# A nanobody against a PIN-like protein: design review

The most distinctive feature of this site is an arginine followed directly by two phenylalanines: a positive charge at the mouth of a greasy, strand-edged groove. It belongs to a DUF5615 family PIN-like protein from Cyanophyceae, and the binder is a nanobody. No binding was measured: the structures are models, and each verdict comes from a computed score of the modelled interface.

Target sequence: MVWQEVCAEKRFFITLDLDFSDVRRFPPGTHPGILLLRSRNRSRQAVLEILTRVVNEQSLTALKGCLVVADEIQTRIRRPLQNP

Starting binder sequence: QVQLQESGGGLEQAGDSLRLSCAASGLTSSIFLDGWFRQAPGKEREFVAYIDENGGFTYYTNSVKGRFTISRDNAKNTVYLQMNSLKPEDTAVYYCARRNLRPIGGFLALDEYWGQGTQVTVSS

Predicted complex (target, then binder):
């Protein structure tokens, strides 16, 4: 139910729920794009720093359909593969 | 919906200063980032600076640090970009943007709004 609402919104989404790292359940290219935050520090400042780093390294258009996993240091991007 | 209108662009000489304004209308969520982006001819749009809704968080791309300052006046619902020590490579169309963080079902949806841009030209 919530997942269907997420996909229907066609918006880039942010979550802390590690279940969305499972690309077999949530394949890149089947959703609008997700940033999964793996931050231990959940303060507003820490979240904004990670978010701004991610969107500065890549445009939101370039991240469409991607699973982006980021913490305070690293950003990892799983892109839609051969068939977007 | 949020509407954004930039102003203050123009033709400047290298070393000059210029201040851009972005007037926002429409109510938005309590959490958002306002920013400036720019697009030089033949290039992709690039990030310049962000400021949060109360001004406590600012963030700049490396090429403008120490030269550009983002600020806001919430009484006027306006964001500013003060551009000092202008260089020819700062020549671009400058866009204002707002990114709202809207809660939905345990997620935060990222809503994005753009202005139409204002031209800044810096002659060598």
């Amino acid at each position: 139910m919530v997942w269907q609402e997420v996909c229907a919104e066609k918006r880039f989404f942010i979550t802390l729920d590690l279940d969305f790292s499972d690309v077999r359940r949530f394949p890149p290219g089947t959703h609008p794009g997700i940033l999964l935050l793996r931050s231990r520090n959940r303060s507003r400042q820490a979240v904004l720093e990670i978010l701004t780093r991610v969107v500065n390294e890549q445009s939101l258009t370039a991240l469409k359909g991607c699973l982006v996993v980021a913490d305070e240091i690293q950003t990892r991007i799983r892109r839609p593969l051969q068939n977007p | 919906q949020v509407q954004l209108q930039e102003s203050g662009g123009g033709l400047e000489q290298a070393g000059d200063s210029l201040r851009l304004s972005c007037a926002a209308s429409g109510l938005t969520s309590s959490i958002f980032l306002d920013g400036w982006f720019r697009q030089a001819p033949g290039k992709e749009r690039e990030f310049v600076a962000y400021i949060d809704e109360n001004g406590g968080f600012t963030y700049y791309t490396n090429s403008v640090k120490g030269r550009f300052t983002i600020s806001r006046d919430n009484a006027k619902n306006t964001v500013y970009l003060q551009m000092n020590s202008l260089k020819p490579e700062d020549t671009a169309v400058y866009y204002c943007a707002r990114r709202n963080l809207r809660p939905i079902g345990g997620f935060l949806a990222l809503d994005e709004y753009w202005g139409q841009g204002t031209q800044v030209t810096v002659s060598s």

Residues are numbered sequentially along each chain. The arginine is the target's Arg11. In the starting model, binder Asp111 formed a salt bridge with it, while binder Arg102 paired with the target's Glu9 but sat close to Arg11, like charge near like. Binder Phe107 filled the groove among the target's Trp3, Val6, Phe13, Thr15 and Phe20. The backbones of binder Leu108 and Leu110 hydrogen-bonded to those of the target's Ile14 and Phe12. Across the site, CDR2 residues Asp52 and Glu53 bridged to the target's Arg44, and Phe57 lay on the helix around Leu48.

## 1. Tyr59Trp and Arg99Ala

This candidate paired Tyr59Trp in CDR2 with Arg99Ala in CDR3, and its predicted affinity was lower than the starting design's. Tyr59 had only grazed the target's Thr52 and Asn56, and Trp59 still grazed Asn56. Arg99 had packed against the target's Val55; Ala99 made no lasting contact. The shortened side chain at 99 may have contributed, but the pair was not separated. The starting design remained the current lead.

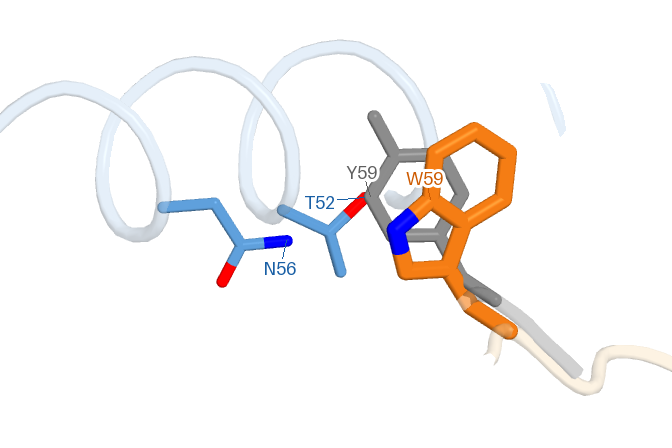
Tyr59Trp, with the old side chain in gray, the new one in orange and the target's Thr52 and Asn56 in blue. In every panel, a dashed line is a polar contact in that particular model; some don't hold up in repeat predictions, and the text doesn't count them.

## 2. Arg99Thr and Leu108Ile

The next candidate combined two CDR3 changes, Arg99Thr and Leu108Ile, and ranked far worse than the current lead. Arg99 had packed on the target's Val55, and Leu108 had held the backbone hydrogen bond to Ile14. With both replaced, the model no longer placed the binder with confidence, so the new contacts cannot be read, nor the loss assigned to either change. The lead was unchanged.

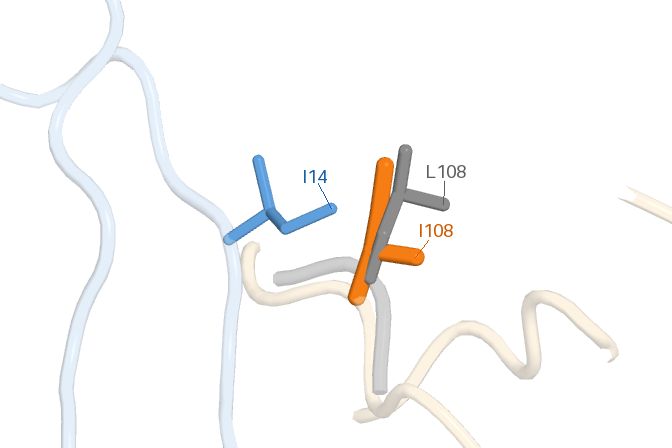
Leu108Ile beside the target's Ile14.

## 3. Glu53Tyr and Ala109Tyr

Here Glu53Tyr in CDR2 came together with Ala109Tyr in CDR3, and the candidate underperformed the current lead in silico. Glu53 had bridged to the target's Arg44, while Ala109 had packed on Phe13. Neither tyrosine settled into a dependable position. Losing a negative charge opposite Arg44 is a plausible cost, though Ala109Tyr may share the blame. Neither change was kept.

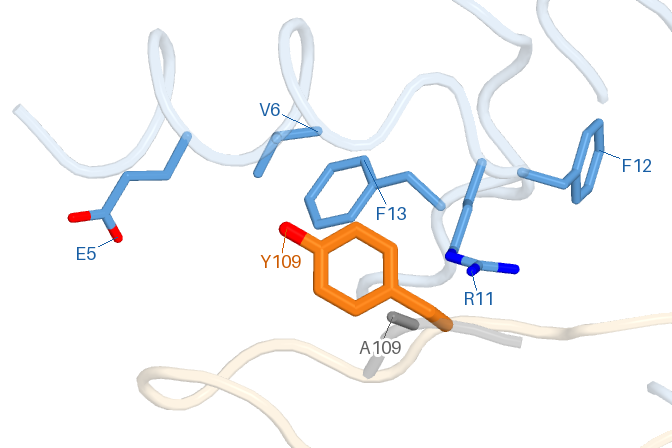
Ala109Tyr near the target's Val6, Arg11, Phe12 and Phe13.

## 4. Asp111Tyr

A single change late in CDR3, Asp111Tyr, was predicted to weaken binding. Asp111 had formed a salt bridge with the target's Arg11; Tyr111 only packed against that residue. Binder Arg102 also moved out of its close, like-charged approach to Arg11, yet this relief did not rescue the ranking. The likely reason is the lost negative charge, which tyrosine cannot replace. Asp111 stayed.

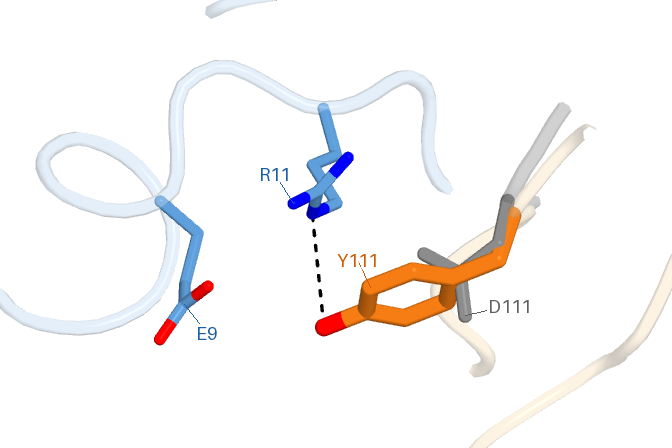
Asp111Tyr beside the target's Glu9 and Arg11.

## 5. Leu101Asn and Phe107Met

Two more CDR3 changes, Leu101Asn and Phe107Met, were tested as a pair, and predicted affinity fell sharply. Leu101 had packed on the target's Leu51, and Phe107 had filled the groove between Trp3, Val6, Phe13, Thr15 and Phe20. The modelled complex lost its definition. Putting polar asparagine in place of a greasy leucine could have hurt, but the pair leaves methionine's share unknown. The current lead stood.

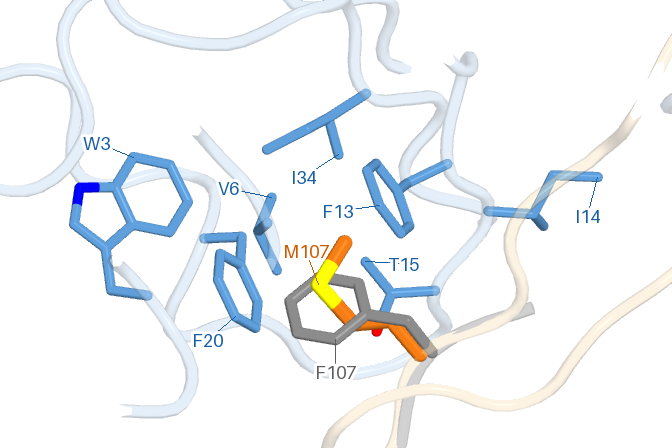
Phe107Met in the groove lined by the target's Trp3, Val6, Phe13, Thr15 and Phe20.

## 6. Asp52Glu and Asn54Gln

This candidate carried Asp52Glu and Asn54Gln, both in CDR2, and ranked level with the current lead. Asp52 had bridged to the target's Arg44; Glu52 packed on Leu48 instead. Residue 54 brushed Arg44 before and after. Both changes preserved the character of the side chain, and Glu53 was still present, which may be why little changed. With no gain, the pair was not carried forward.

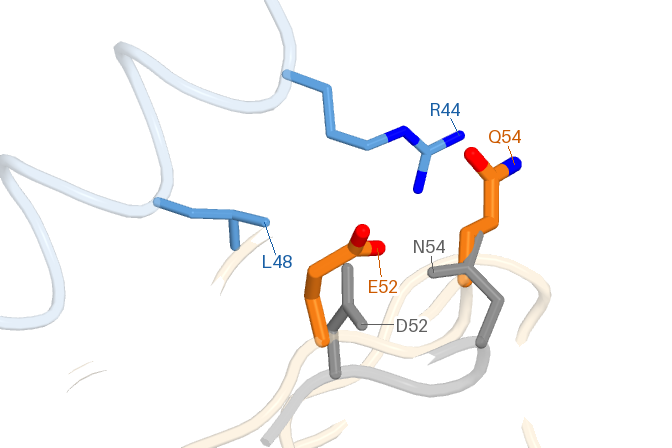
Asp52Glu and Asn54Gln near the target's Arg44 and Leu48.

## 7. Arg99Tyr

In CDR3, Arg99Tyr alone gave a candidate that outperformed the current lead in silico. Arg99 had packed on the target's Val55; Tyr99 packed on Leu60, and binder Tyr50 gained packing on Asn56. An aromatic side chain probably suits this largely greasy patch better than a charged one. Arg99Tyr was carried forward into a new lead.

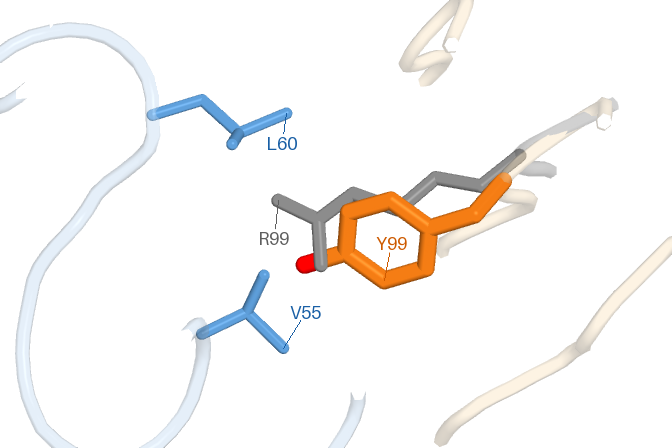
Arg99Tyr between the target's Val55 and Leu60.

## 8. Ile31Met and Leu108Gly

Ile31Met in CDR1 and Leu108Gly in CDR3 were tried together, and the candidate ranked worse than the current lead. Met31 packed on the target's Arg44, which Ile31 had only skimmed. Gly108 kept the backbone hydrogen bond to Ile14 but had no side chain to offer. That missing bulk is a reasonable suspect, though the two changes were never tested apart. Both were dropped.

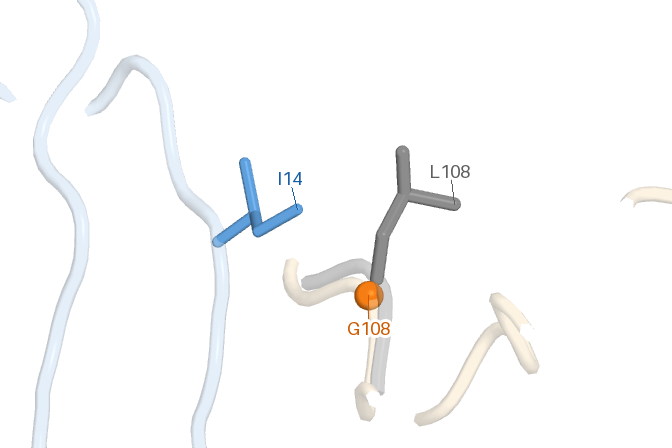
Leu108Gly beside the target's Ile14.

## 9. Leu110Phe

Leu110Phe, one change toward the end of CDR3, lowered predicted affinity. Leu110 had packed on the target's Phe12 and Leu60 and made a backbone hydrogen bond to Phe12. Phe110 kept all of that and added packing on Ile14, Leu51 and Val55. The contacts therefore do not explain the poorer ranking. Leu110 was retained.

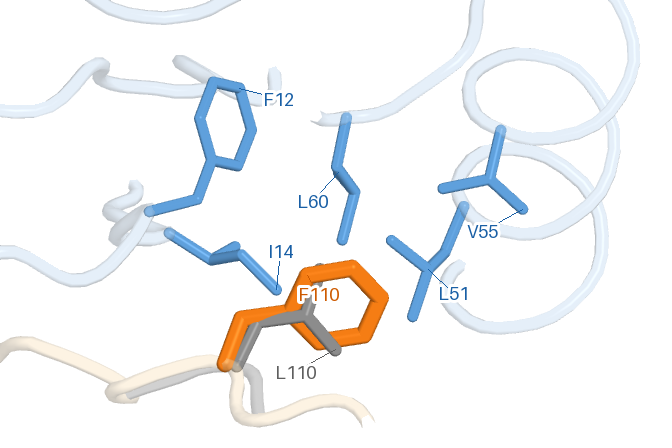
Leu110Phe among the target's Phe12, Ile14, Leu51, Val55 and Leu60.

## 10. Arg102Asp, Phe107Leu and Leu110Phe

Three CDR3 changes arrived together, Arg102Asp, Phe107Leu and Leu110Phe, and this candidate's predicted affinity was higher than the current lead's. Arg102 had paired with the target's Glu9 while crowding Arg11; Asp102 formed a salt bridge with Arg11. Leu107 kept packing on Val2, Phe13 and Phe20 but gave up Val6 and Thr15. Phe110 again reached across Phe12, Ile14, Leu51, Val55 and Leu60. Replacing a like charge with an opposite one is a sensible partial explanation. Since Leu110Phe had failed alone on this same lead, the gain needed one or both of its partners. All three changes entered the new lead.

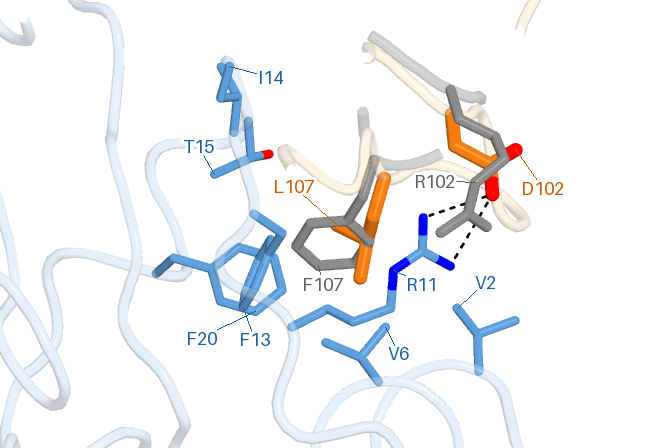
Phe107Leu and Arg102Asp near the target's Arg11, Phe13 and Phe20.

## 11. Leu108Phe and Phe110Tyr

Leu108Phe and Phe110Tyr, again in CDR3, made up the next candidate, which was predicted to strengthen binding. Both positions kept their backbone hydrogen bonds, to the target's Ile14 and Phe12. Phe108 no longer registered packing on Ile14, and Tyr110 lost Leu51 while holding Phe12, Ile14, Val55 and Leu60. Nearby, binder Ile104 gained Glu9 and Phe13, and Leu107 gained Thr15. Those neighboring gains may account for the improvement, but it belongs to the pair. Both changes were carried forward.

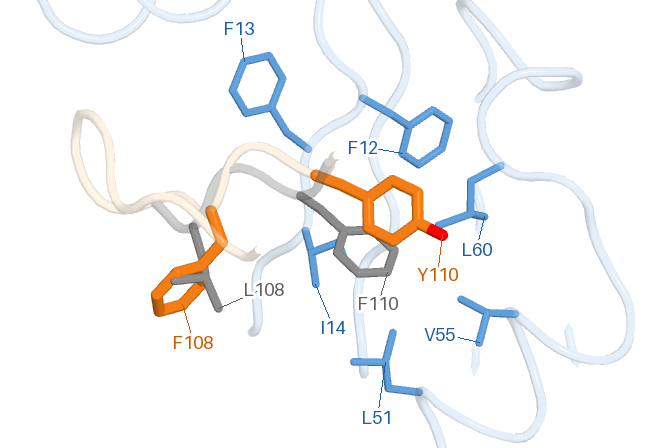
Leu108Phe and Phe110Tyr around the target's Phe12, Ile14, Val55 and Leu60.

## 12. Ala109Tyr

Ala109Tyr returned, this time alone in CDR3, and left predicted affinity about where it was. Ala109 had packed on the target's Arg11 and Phe13. The tyrosine side chain hydrogen-bonded to the backbone of Val6 and packed on Val6, Glu9 and Arg11. Meanwhile binder Ile104 lost its packing on Glu9 and Phe13, so gains and losses may have roughly cancelled. The lead did not change.

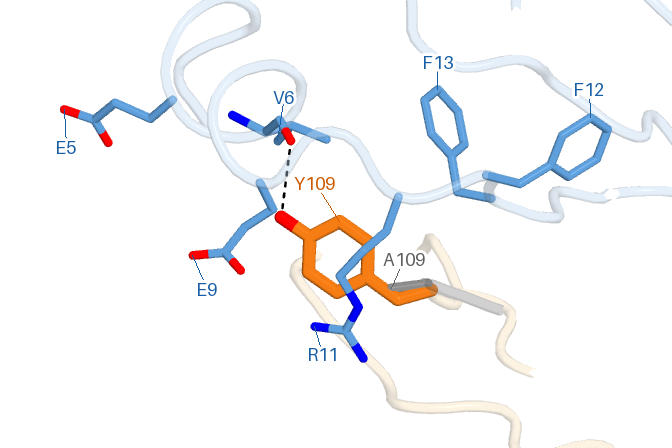
Ala109Tyr near the target's Val6, Glu9, Arg11 and Phe13.

## 13. Gly106Arg and Ala109Tyr

This candidate joined Gly106Arg to Ala109Tyr, both in CDR3, and ranked better than the current lead. Gly106 had barely met the target's Thr15. Arg106 formed salt bridges with Asp17 and Asp19, packed on Asp17 and Phe20, and made a backbone hydrogen bond to Thr15, despite lying near like-charged Arg25. Tyr109 repeated its hydrogen bond to the Val6 backbone and also packed on Phe13. Because Ala109Tyr alone had made no difference on this lead, the gain depended on Arg106, whose charge suits the two aspartates. Both changes were adopted.

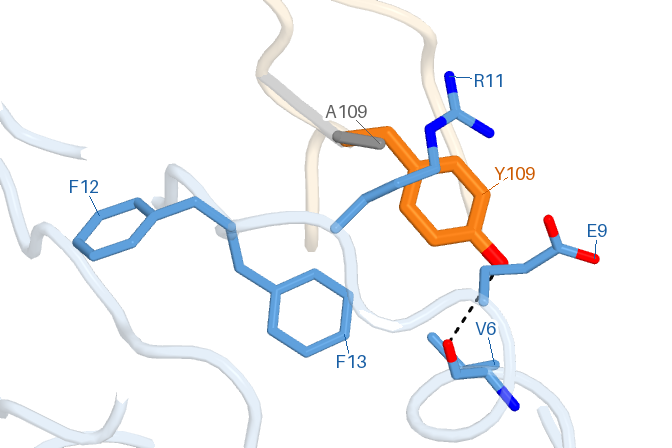
Ala109Tyr near the target's Val6, Glu9, Arg11 and Phe13, in the candidate that also carried Gly106Arg.

## 14. Phe57Tyr

Phe57Tyr, a lone CDR2 change, produced no real shift in predicted affinity. Phe57 had packed on the target's Gln45, Leu48, Glu49 and Thr52. Tyr57 kept the first three and exchanged packing on Thr52 for a hydrogen bond to it. The aromatic ring was preserved, which probably explains the tie. Phe57 stayed in the lead.

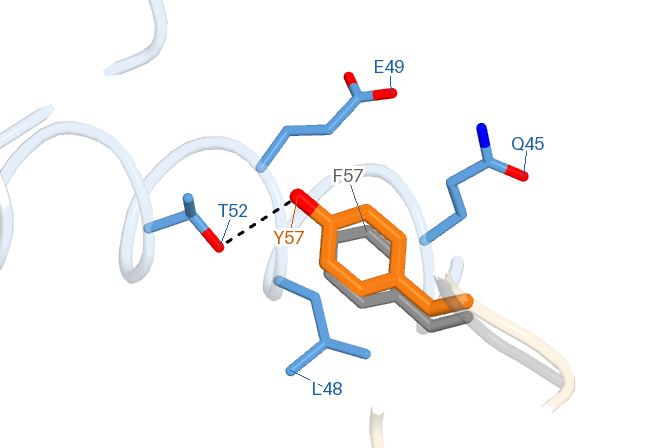
Phe57Tyr on the target's Gln45, Leu48, Glu49 and Thr52.

## 15. Phe57Ser and Phe108Ile

Phe57Ser in CDR2 and Phe108Ile in CDR3 were combined, and the candidate ranked far below the current lead. Phe57 had covered the target's Gln45, Leu48, Glu49 and Thr52; Phe108 had packed on Ile14 and bonded to its backbone. Neither replacement could be placed reliably. Two aromatic rings had gone at once, a likely source of trouble, but this result alone cannot divide the loss. The lead held.

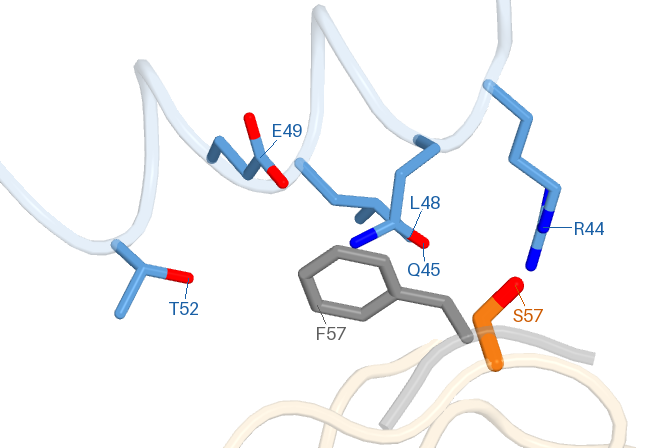
Phe57Ser beside the target's Gln45, Leu48, Glu49 and Thr52.

## 16. Leu107Ser

With Leu107Ser as its only change, in CDR3, this candidate was predicted to bind more weakly. Leu107 had packed on the target's Trp3, Phe13, Thr15 and Phe20. Ser107 kept Phe13 and Thr15 and hydrogen-bonded to Thr15, but lost Trp3 and Phe20; the backbone hydrogen bond from Arg106 to Thr15 also disappeared. A small polar side chain probably fills this greasy groove poorly. Leu107 was kept.

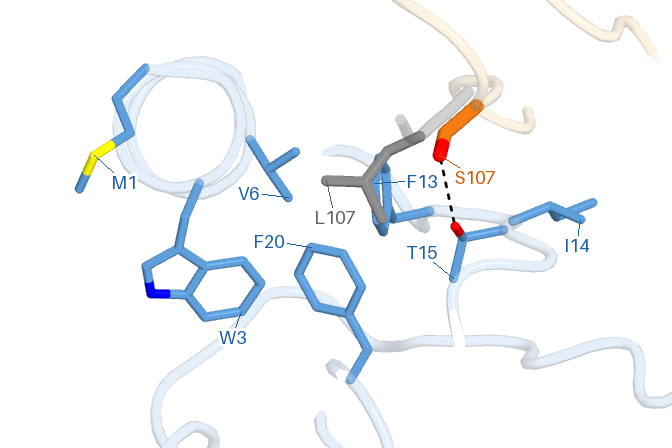
Leu107Ser near the target's Trp3, Phe13, Thr15 and Phe20.

## 17. Leu107Tyr and Tyr110Leu

Leu107Tyr and Tyr110Leu, both in CDR3, were tested jointly, and predicted affinity dropped. Tyr107 packed on the target's Met1 and Thr15 and hydrogen-bonded to Asp17, abandoning Trp3, Phe13 and Phe20. Leu110 kept its backbone bond to Phe12 and most of its packing. Arg106 lost its packing on Asp17 and its backbone bond to Thr15. The bulkier, more polar residue at 107 may have fitted the groove badly, though the pair was not separated. Neither change advanced.

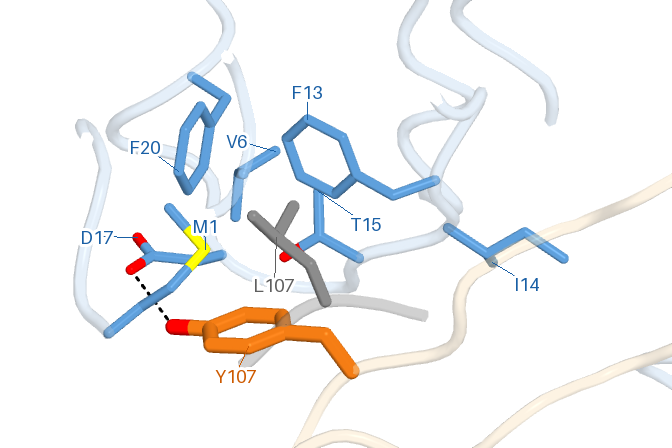
Leu107Tyr near the target's Met1, Phe13, Thr15, Asp17 and Phe20.

## 18. Phe108Ile

Phe108Ile, now on its own in CDR3, ranked worse than the current lead. Ile108 retained both the backbone hydrogen bond to the target's Ile14 and the packing on it. Around it, however, binder Ile104 lost Val6 and Arg106 lost its backbone bond to Thr15. The smaller, non-aromatic side chain may support the neighboring loop less well. As the loss was milder than when Phe57Ser came too, the serine probably added to that earlier failure. Phe108 remained.

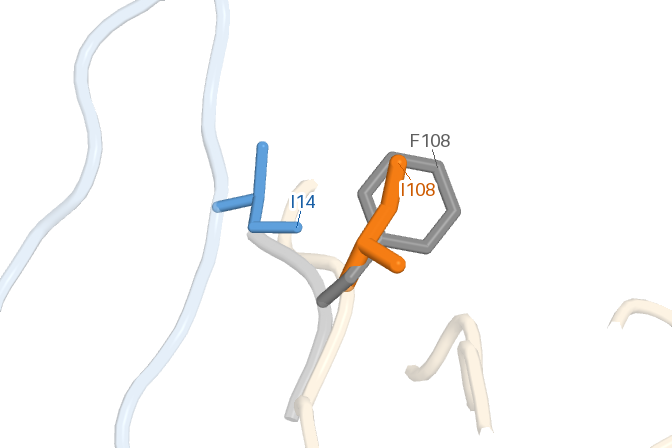
Phe108Ile beside the target's Ile14.

## The final design

The overall best was the candidate that added Gly106Arg and Ala109Tyr. It ranked far better than the starting design, with a confidently modelled interface, and differed from it by Arg99Tyr, Arg102Asp, Gly106Arg, Phe107Leu, Leu108Phe, Ala109Tyr and Leu110Tyr.

Final binder sequence: QVQLQESGGGLEQAGDSLRLSCAASGLTSSIFLDGWFRQAPGKEREFVAYIDENGGFTYYTNSVKGRFTISRDNAKNTVYLQMNSLKPEDTAVYYCARYNLDPIGRLFYYDEYWGQGTQVTVSS

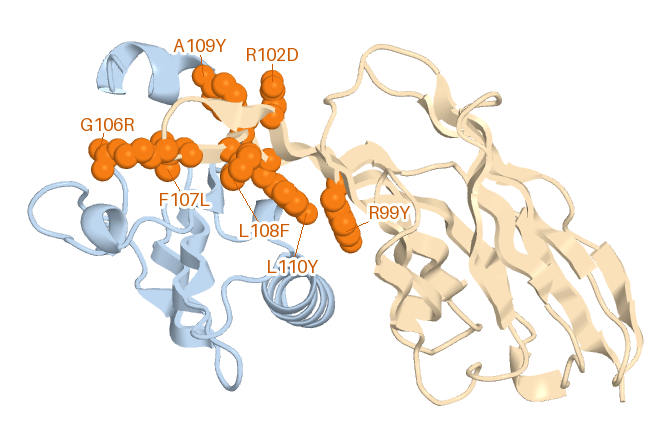
The whole final complex, with the target in pale blue, the binder in pale orange and the changed side chains as orange spheres.

## What this target wants from a binder

The predictions favor a CDR3 that matches charge at its edges and stays greasy in the middle. Near the target's Arg11, they favor acids: Asp111, whose loss alone was costly, and Asp102, though its benefit was seen only alongside other changes. Near Asp17 and Asp19, they favor a positive residue such as Arg106.

In the groove, position 107 is best served by leucine on the final background; serine was worse, and tyrosine was worse in a pair. At 108, phenylalanine is preferred to isoleucine, and the backbone bond to Ile14 alone is not enough. Position 99 favors tyrosine over arginine. Position 110 depends on context: phenylalanine failed alone but succeeded with partners, and tyrosine then advanced with Phe108. Tyr109 appears useful only beside Arg106.

In CDR2, an aromatic residue at 57 is favored, with phenylalanine and tyrosine equivalent. Acids at 52 and 53 suit Arg44, though the evidence at 53 comes from a pair. The predictions advise against stripping charge facing Arg11, putting small polar residues in the groove, or judging a change by its number of contacts alone.